The starting design is a 94-residue minibinder modelled against a RidA family protein from an unclassified Streptomyces.

Target sequence: MSGVRRISTGAPWEEAFGYSRAVELPNGLVLVAGCTSVINGEIAAGDPYEQTVNSFNVAFAALEQLGLGRDDVVRTRMYITHARDVDDVGRAHKELFDSVRPAASMIIVSGFVDPSLVVEVEVEAYREASES

Starting binder sequence: GRRIARIFDDDERLVYEGNSRDEEAIFNAILRRIDPSDEGRRILRELIRRAIANYDEYNIYLTDRKEGEGEEYYAVAVVSPGGTLQDIARVPAR

This is the structural model for those sequences.
Amino acid sequence: MSGVRRISTGAPWEEAFGYSRAVELPNGLVLVAGCTSVINGEIAAGDPYEQTVNSFNVAFAALEQLGLGRDDVVRTRMYITHARDVDDVGRAHKELFDSVRPAASMIIVSGFVDPSLVVEVEVEAYREASES
Amino acid sequence: GRRIARIFDDDERLVYEGNSRDEEAIFNAILRRIDPSDEGRRILRELIRRAIANYDEYNIYLTDRKEGEGEEYYAVAVVSPGGTLQDIARVPAR
Repeated sequence: MSGVRRISTGAPWEEAFGYSRAVELPNGLVLVAGCTSVINGEIAAGDPYEQTVNSFNVAFAALEQLGLGRDDVVRTRMYITHARDVDDVGRAHKELFDSVRPAASMIIVSGFVDPSLVVEVEVEAYREASES
Repeated sequence: GRRIARIFDDDERLVYEGNSRDEEAIFNAILRRIDPSDEGRRILRELIRRAIANYDEYNIYLTDRKEGEGEEYYAVAVVSPGGTLQDIARVPAR
């Protein structure tokens, strides 16, 4: 409890299921909860490439509240509902992260709560400690 | 372990199942579904050889013909039985 910083967005799911949008540990590790293509509270059901970009932008907005950004991401996970979308999702990931090169996984899953969503992403970031 | 390769089409229908070490059978099964260029055939063989070298069991997912950046191609993905993406290639179309 002491030293853990938590980001809440006030979204109903956070209260209903007891989770945070993001947490930062004392050692500088930051975990961002799963993000989907939701803009201003509404699902933006674009193509898989567009959903990937939107989903990561939600994660980046959470990191921004902690003073971090894309360059601090060390791990990504991409969950997709259809194997045919691997290439398009991978292209979006490359465009976003080619200069960062986080550890990455892509996993095909059976689906999400809303059937129009075909991508969900998770990120982990790291705040480098000051030298001591 | 199990030595099984499975191939799925763009609709994720199973279209082939066989021994995961049989490069020629896997290659020929894919060619019944897609029409790669000569370069595409070479890239496809390299992908199959990497799958054989690294995994005993895997699934291959094929797309229908796609277009991007002025080229036509197929995306061919190698996926673990548990759903983890292991490898992918863009296979140029004829």

The binder sets several strands and loops against a target helix and a neighbouring strand. Along the helix, binder Y61 rests on target A83, binder D10 and T63 on target R84, and binder I88 on target V86. Binder K66, Y73, A75, I88 and R90 gather around target D87, while binder E12 lies against H82 in the preceding target loop. At the strand, binder G83 and L85 form backbone hydrogen bonds with target I108 and M106, respectively.

All structures and effects described here come from computation, and none has been measured experimentally. Each round modifies the reference, the best design up to that point, and is compared with it. Substitutions are always in the binder, and target residues are labelled as such.

## Round 1: K66L and R90Q

Together, K66L and R90Q are predicted to be strongly deleterious. In the reference, the strand residues K66 and R90 form salt bridges with target D88 and D87, respectively. The variant cannot be placed reliably on the target. Removing positive charge opposite this acidic patch is a plausible cause, although the share of each substitution is unknown.

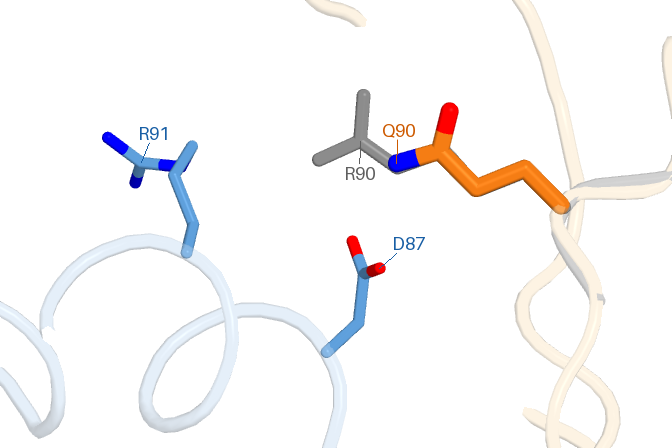
R90Q is overlaid on the reference pose near target D87 and R91, with the old side chain in gray, the new one in orange and target residues in blue. Each close-up shows one of several predicted models, with close polar atoms joined by dashes; only those that persist from model to model count as bonds in the text.

## Round 2: L85E

Predicted affinity falls sharply with L85E. The loop leucine lies against target V86 and M106, and its backbone pairs with that of the methionine. With glutamate, no dependable binding mode emerges, probably because a carboxylate is costly to bury against these nonpolar side chains.

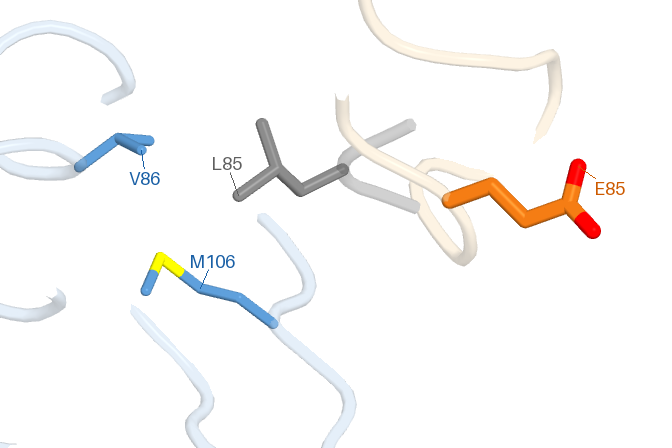
L85E is superimposed on the reference pose beside target V86 and M106.

## Round 3: D10L

The loop substitution D10L is predicted to impair binding. D10 touches target R84 and engages it through a backbone hydrogen bond, whereas the placement of the leucine variant is uncertain. Leucine has the same backbone groups, so the loss may reflect a need for a small polar side chain to shape the loop or to sit beside the arginine.

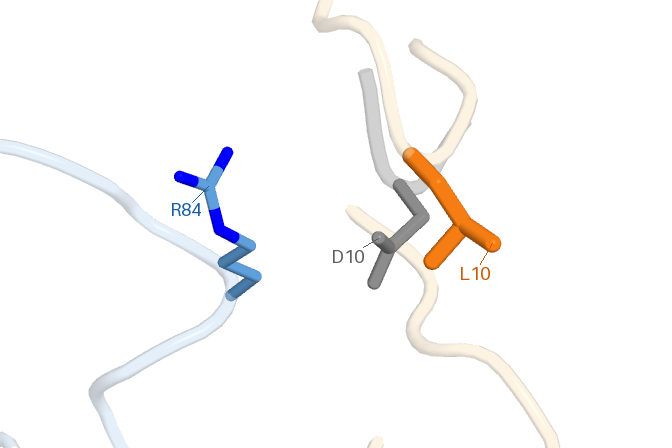
D10L is shown with target R84.

## Round 4: K66F

K66F is predicted to destabilize the complex severely. The lysine lies along target D87 and pairs its charge with target D88. Phenylalanine offers bulk without charge, and the variant has no well-defined pose. Both nonpolar residues tried here occur in much poorer designs, which suggests that this acidic surface favors a cationic partner.

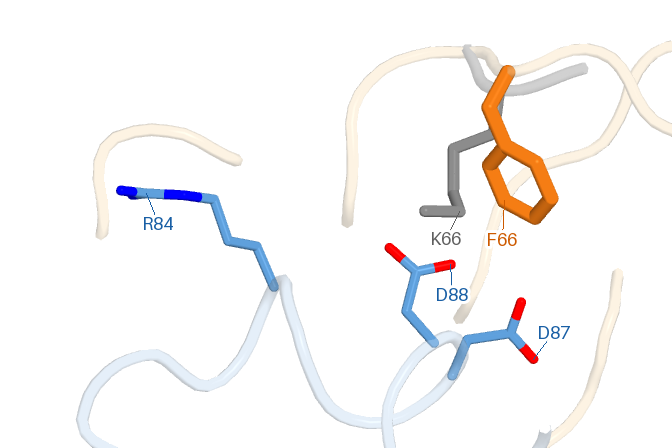
K66F is overlaid on the reference pose with target R84, D87 and D88.

## Round 5: G68F

G68F is predicted to improve binding, and the variant becomes the reference. Glycine at this strand position makes no persistent contact, while the new ring reaches target R91. An aromatic face suits both the aliphatic stem and the guanidinium group of arginine, so this contact may explain the gain. Replacing glycine could also steady the strand.

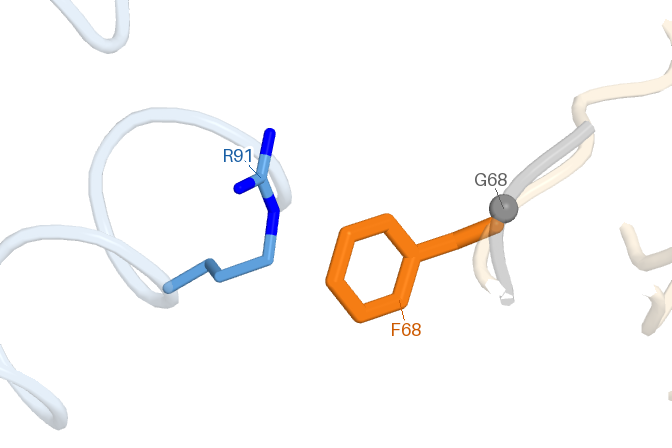
G68F is shown beside target R91.

## Round 6: E12L

A large drop in predicted affinity follows E12L. The loop glutamate rests against target H82 and hydrogen bonds to the backbone of target A83, and the leucine variant cannot be positioned with confidence. This round alone does not distinguish the loss of these contacts from a penalty for placing a hydrophobic group near polar backbone atoms.

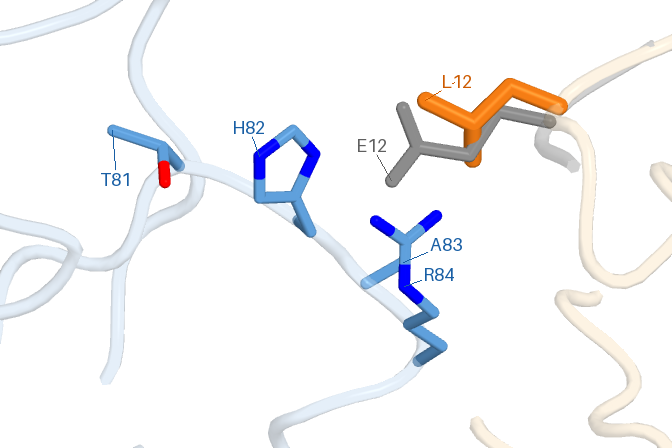
E12L is shown with target T81, H82, A83 and R84.

## Round 7: F68Q and V79P

The combination of F68Q and V79P is predicted to impair binding greatly. In the reference, F68 contacts target R91 and V79 contacts target I108, but the variant yields no reliable complex. Glutamine removes the aromatic ring, and proline, which lacks an amide hydrogen, may distort its strand. Either or both could be responsible.

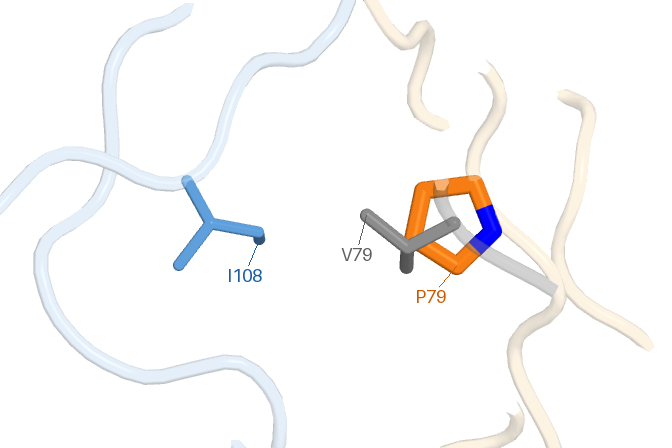
V79P is superimposed on the reference pose next to target I108.

## Round 8: R90H

R90H is predicted to be deleterious. The arginine forms a salt bridge with target D87, although it also lies near the like charge of target R91. Histidine still touches the aspartate and hydrogen bonds to it, but is mostly uncharged at neutral pH. The salt bridge therefore appears to be worth more than any relief from repulsion.

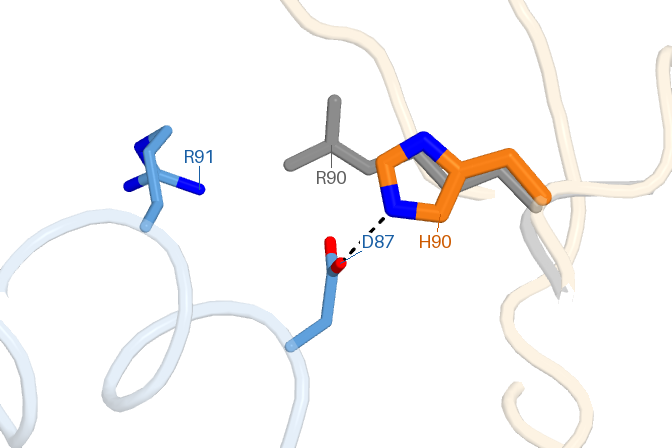
R90H is shown with target D87 and R91.

## Round 9: L85E

Repeated in the reference that carries F68, L85E is again predicted to be strongly deleterious. The leucine still covers target V86 and M106 in this background, and its replacement again leaves the binding mode unresolved. The added aromatic contact elsewhere apparently cannot offset a charge at this hydrophobic patch.

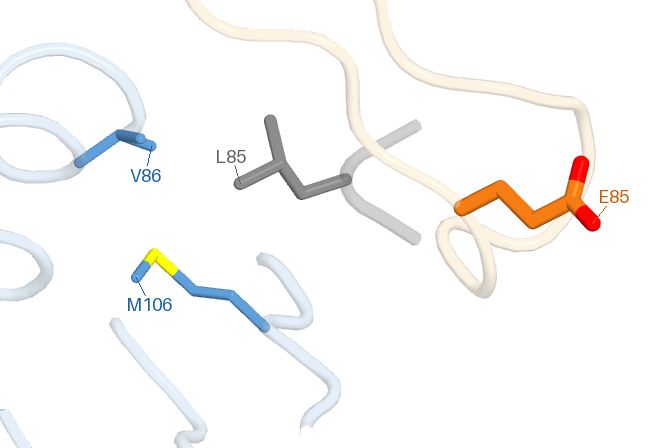
L85E is laid onto the reference pose with target V86 and M106.

## Round 10: I88F

I88F is predicted to stabilize the complex and is carried forward. Like isoleucine, the phenylalanine at this strand position lies against target V86 and D87. Nearby, K66 gains a salt bridge with target D87 and Y73 gains a hydrogen bond to target R91, while R90 loses its close packing against target D87. The benefit may come from a better fit of the larger ring, from these adjustments, or from both.

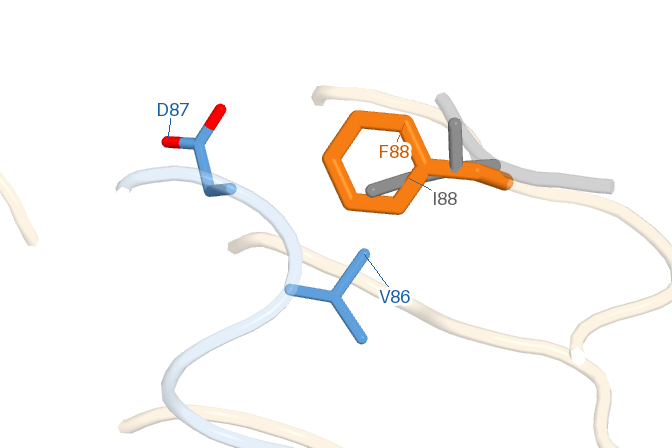
I88F is shown with target V86 and D87.

## Round 11: Y73F

With Y73F, predicted affinity falls. The strand tyrosine hydrogen bonds to target D87 and R91, whereas phenylalanine retains only the packing against the aspartate. K66 and A75 also cease to pack against target D87, and K66 loses its salt bridge to it. The hydroxyl thus seems to help organize the surrounding contacts as well as making its own.

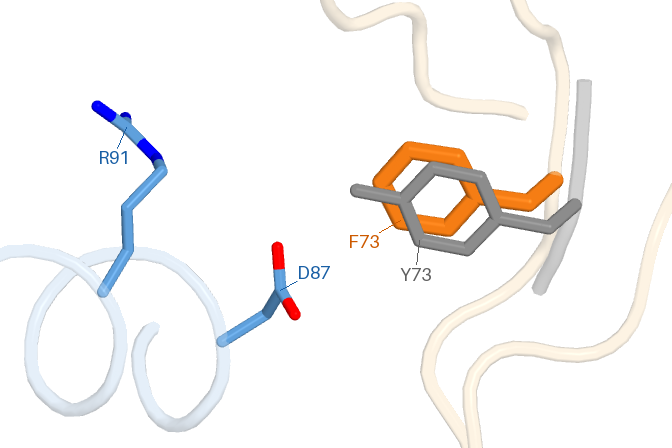
Y73F is shown near target D87 and R91.

## Round 12: Y61K

Y61K is predicted to destabilize the complex greatly. Lysine at this strand position still touches target A83, but a flexible charged chain is probably a poor substitute for a ring over a methyl group. Elsewhere, E12 loses a hydrogen bond to target H82, and K66 loses its packing and salt bridge with target D87. R90 regains packing against that aspartate without rescuing the design.

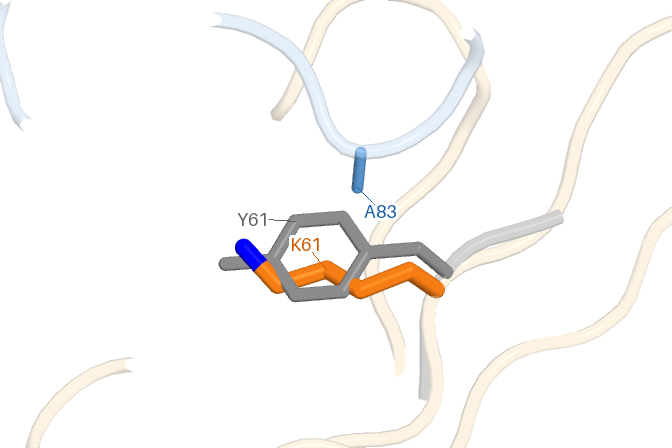
Y61K is shown beside target A83.

## Round 13: Y61L and Y73N

Introducing Y61L with Y73N lowers predicted affinity steeply. The tyrosines respectively cover target A83 and hydrogen bond to target D87 and R91, and without them no trustworthy pose is obtained. Shorter side chains may fail to reach these partners. Both positions are sensitive in the preceding rounds, but their contributions here cannot be separated.

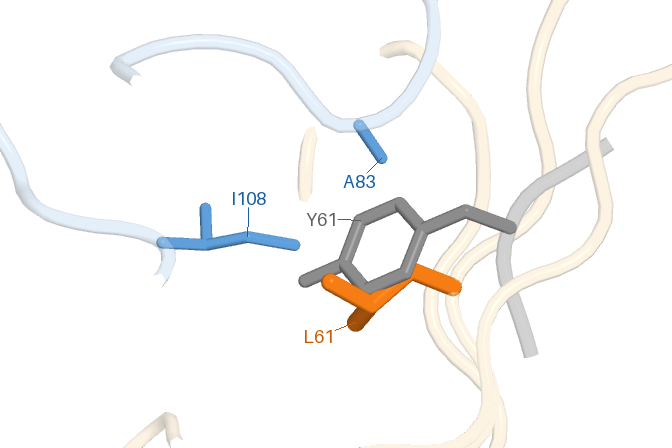
Y61L is shown with target A83 and I108.

## Round 14: A77M

A77M is predicted to be neutral and is not retained. The strand alanine only grazes target V86, while methionine makes fuller contact with it. The added packing brings no evident benefit, and the contacts alone do not explain why.

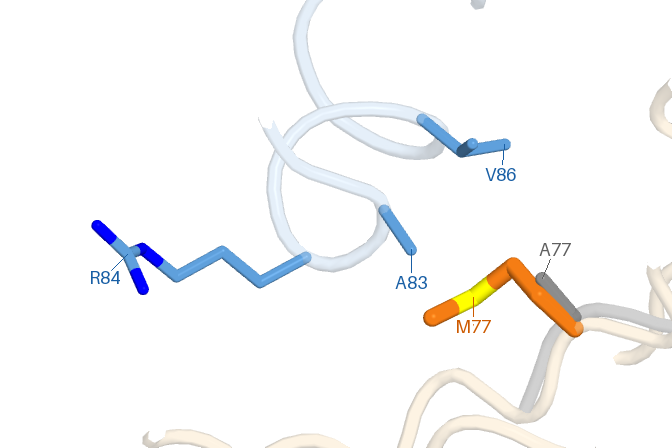
A77M is shown with target A83, R84 and V86.

## Round 15: A75L

The strand substitution A75L is predicted to impair binding. Alanine sits against target D87, and leucine extends this contact to target R84 and V86. K66 gains a hydrogen bond to the backbone of target R84 but stops packing against target D87. The hydrogen bonds from E12 to the backbone of target A83 and from Y73 to target R91 also disappear. The larger side chain seems to gain its contacts by displacing those of its neighbours.

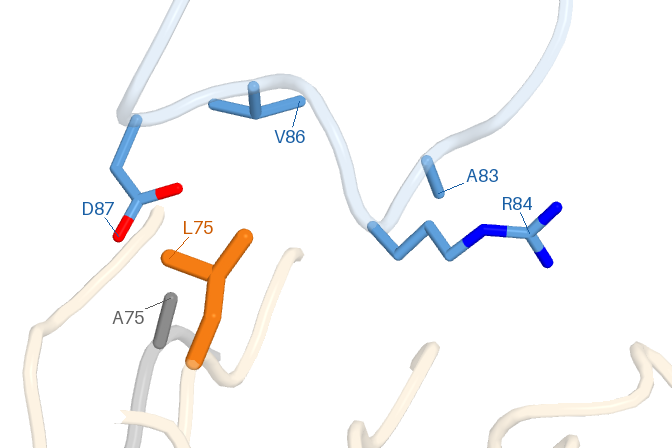
A75L is shown among target A83, R84, V86 and D87.

## Round 16: D10N and A77S

D10N and A77S together are predicted to be beneficial, and both enter the reference. N10 preserves the packing and backbone hydrogen bond that aspartate makes with target R84. S77 lightly brushes target A83 as well as target V86. These small differences do not account for the gain, and neither substitution can be credited alone. The result does indicate that position 10 need not be negatively charged.

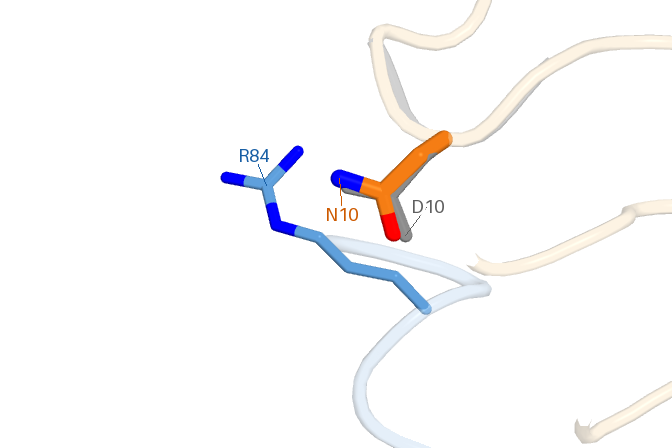
D10N is shown next to target R84.

## Round 17: E12S

Predicted affinity is essentially unchanged by E12S, so the reference keeps E12. Glutamate hydrogen bonds to target H82 and the backbone of target A83, whereas serine makes no lasting contact. These bonds therefore appear dispensable, at least in this background. The large penalty of E12L more likely reflects poor tolerance of leucine in this loop than the absence of glutamate.

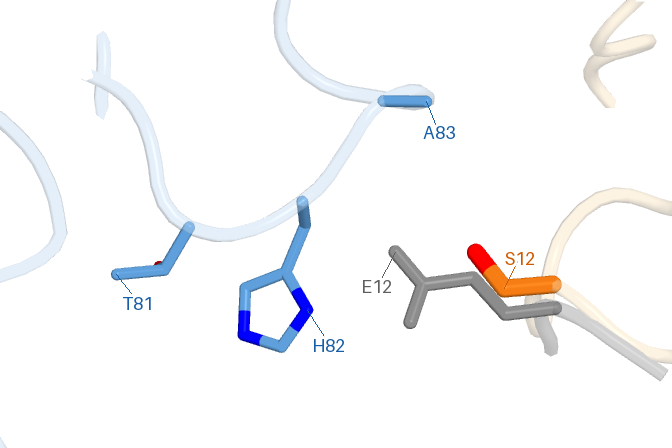
E12S is shown with target T81, H82 and A83.

## Round 18: D11K

D11K is predicted to destabilize the complex. D11 makes only marginal contact with target R84, and lysine makes no consistent contact at all. The adjacent N10, however, loses both its packing and its backbone hydrogen bond with that arginine. Reversing the charge may repel the loop from the target or alter its conformation.

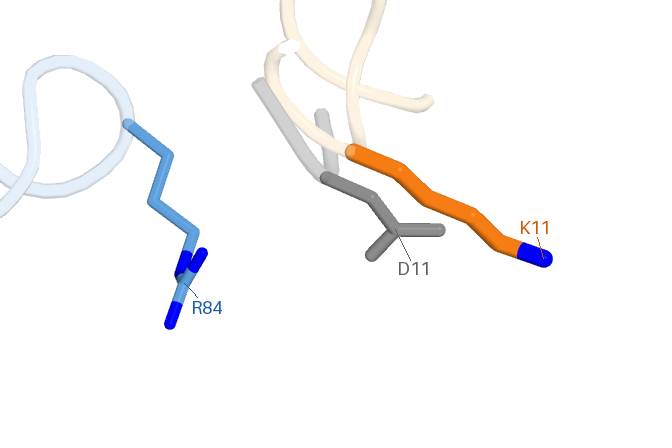
D11K is shown near target R84.

## Round 19: Y73F

In the reference containing N10 and S77, Y73F is once more predicted to be deleterious. Here the tyrosine hydrogen bonds to target D87 but not to target R91. Phenylalanine keeps the packing and loses the bond, and K66 again gives up its packing and salt bridge with target D87. The penalty in both backgrounds points to the aspartate as the hydroxyl's important partner.

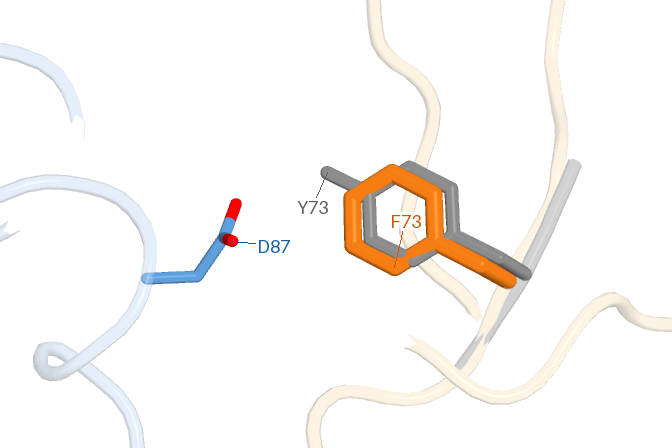
Y73F is shown beside target D87.

## Final design and target preferences

The best design is the reference established in round 16, which carries D10N, G68F, A77S and I88F. It is predicted to bind far better than the starting design, and its interface is modelled with confidence.

Final binder sequence: GRRIARIFDNDERLVYEGNSRDEEAIFNAILRRIDPSDEGRRILRELIRRAIANYDEYNIYLTDRKEFEGEEYYAVSVVSPGGTLQDFARVPAR

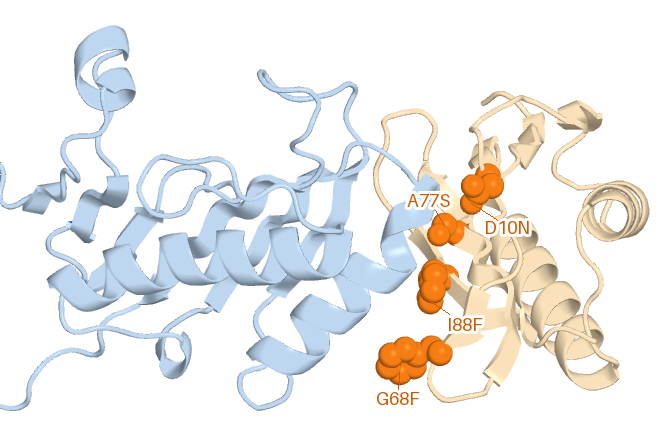
The whole final complex is shown with the target in pale blue, the binder in pale orange and side chains that differ from the start as orange spheres.

The predictions favor a binder that meets the acidic patch at target D87 and D88 with positive charge and a hydrogen bond donor, supplied here by K66, R90 and the hydroxyl of Y73. Within this cluster, alanine is preferred to the bulkier leucine at position 75. The nonpolar surface calls for hydrophobic cover, with Y61 over target A83, F88 over target V86, and L85 against target V86 and M106. An aromatic ring at position 68 is favored beside target R91. The backbone pairing of G83 and L85 with the target strand and the contact of V79 with target I108 persist in the final design, although their contributions are not isolated.

Near target H82 and R84, the predictions favor a polar loop, with asparagine or aspartate at position 10, aspartate rather than lysine at 11, and glutamate or serine at 12. Position 77 appears permissive. The changes to avoid are those that place charge at positions 61 or 85, put leucine at 10 or 12, or strip charge or the tyrosine hydroxyl from around target D87. Added bulk is not favored in itself, particularly where it disturbs the existing polar contacts.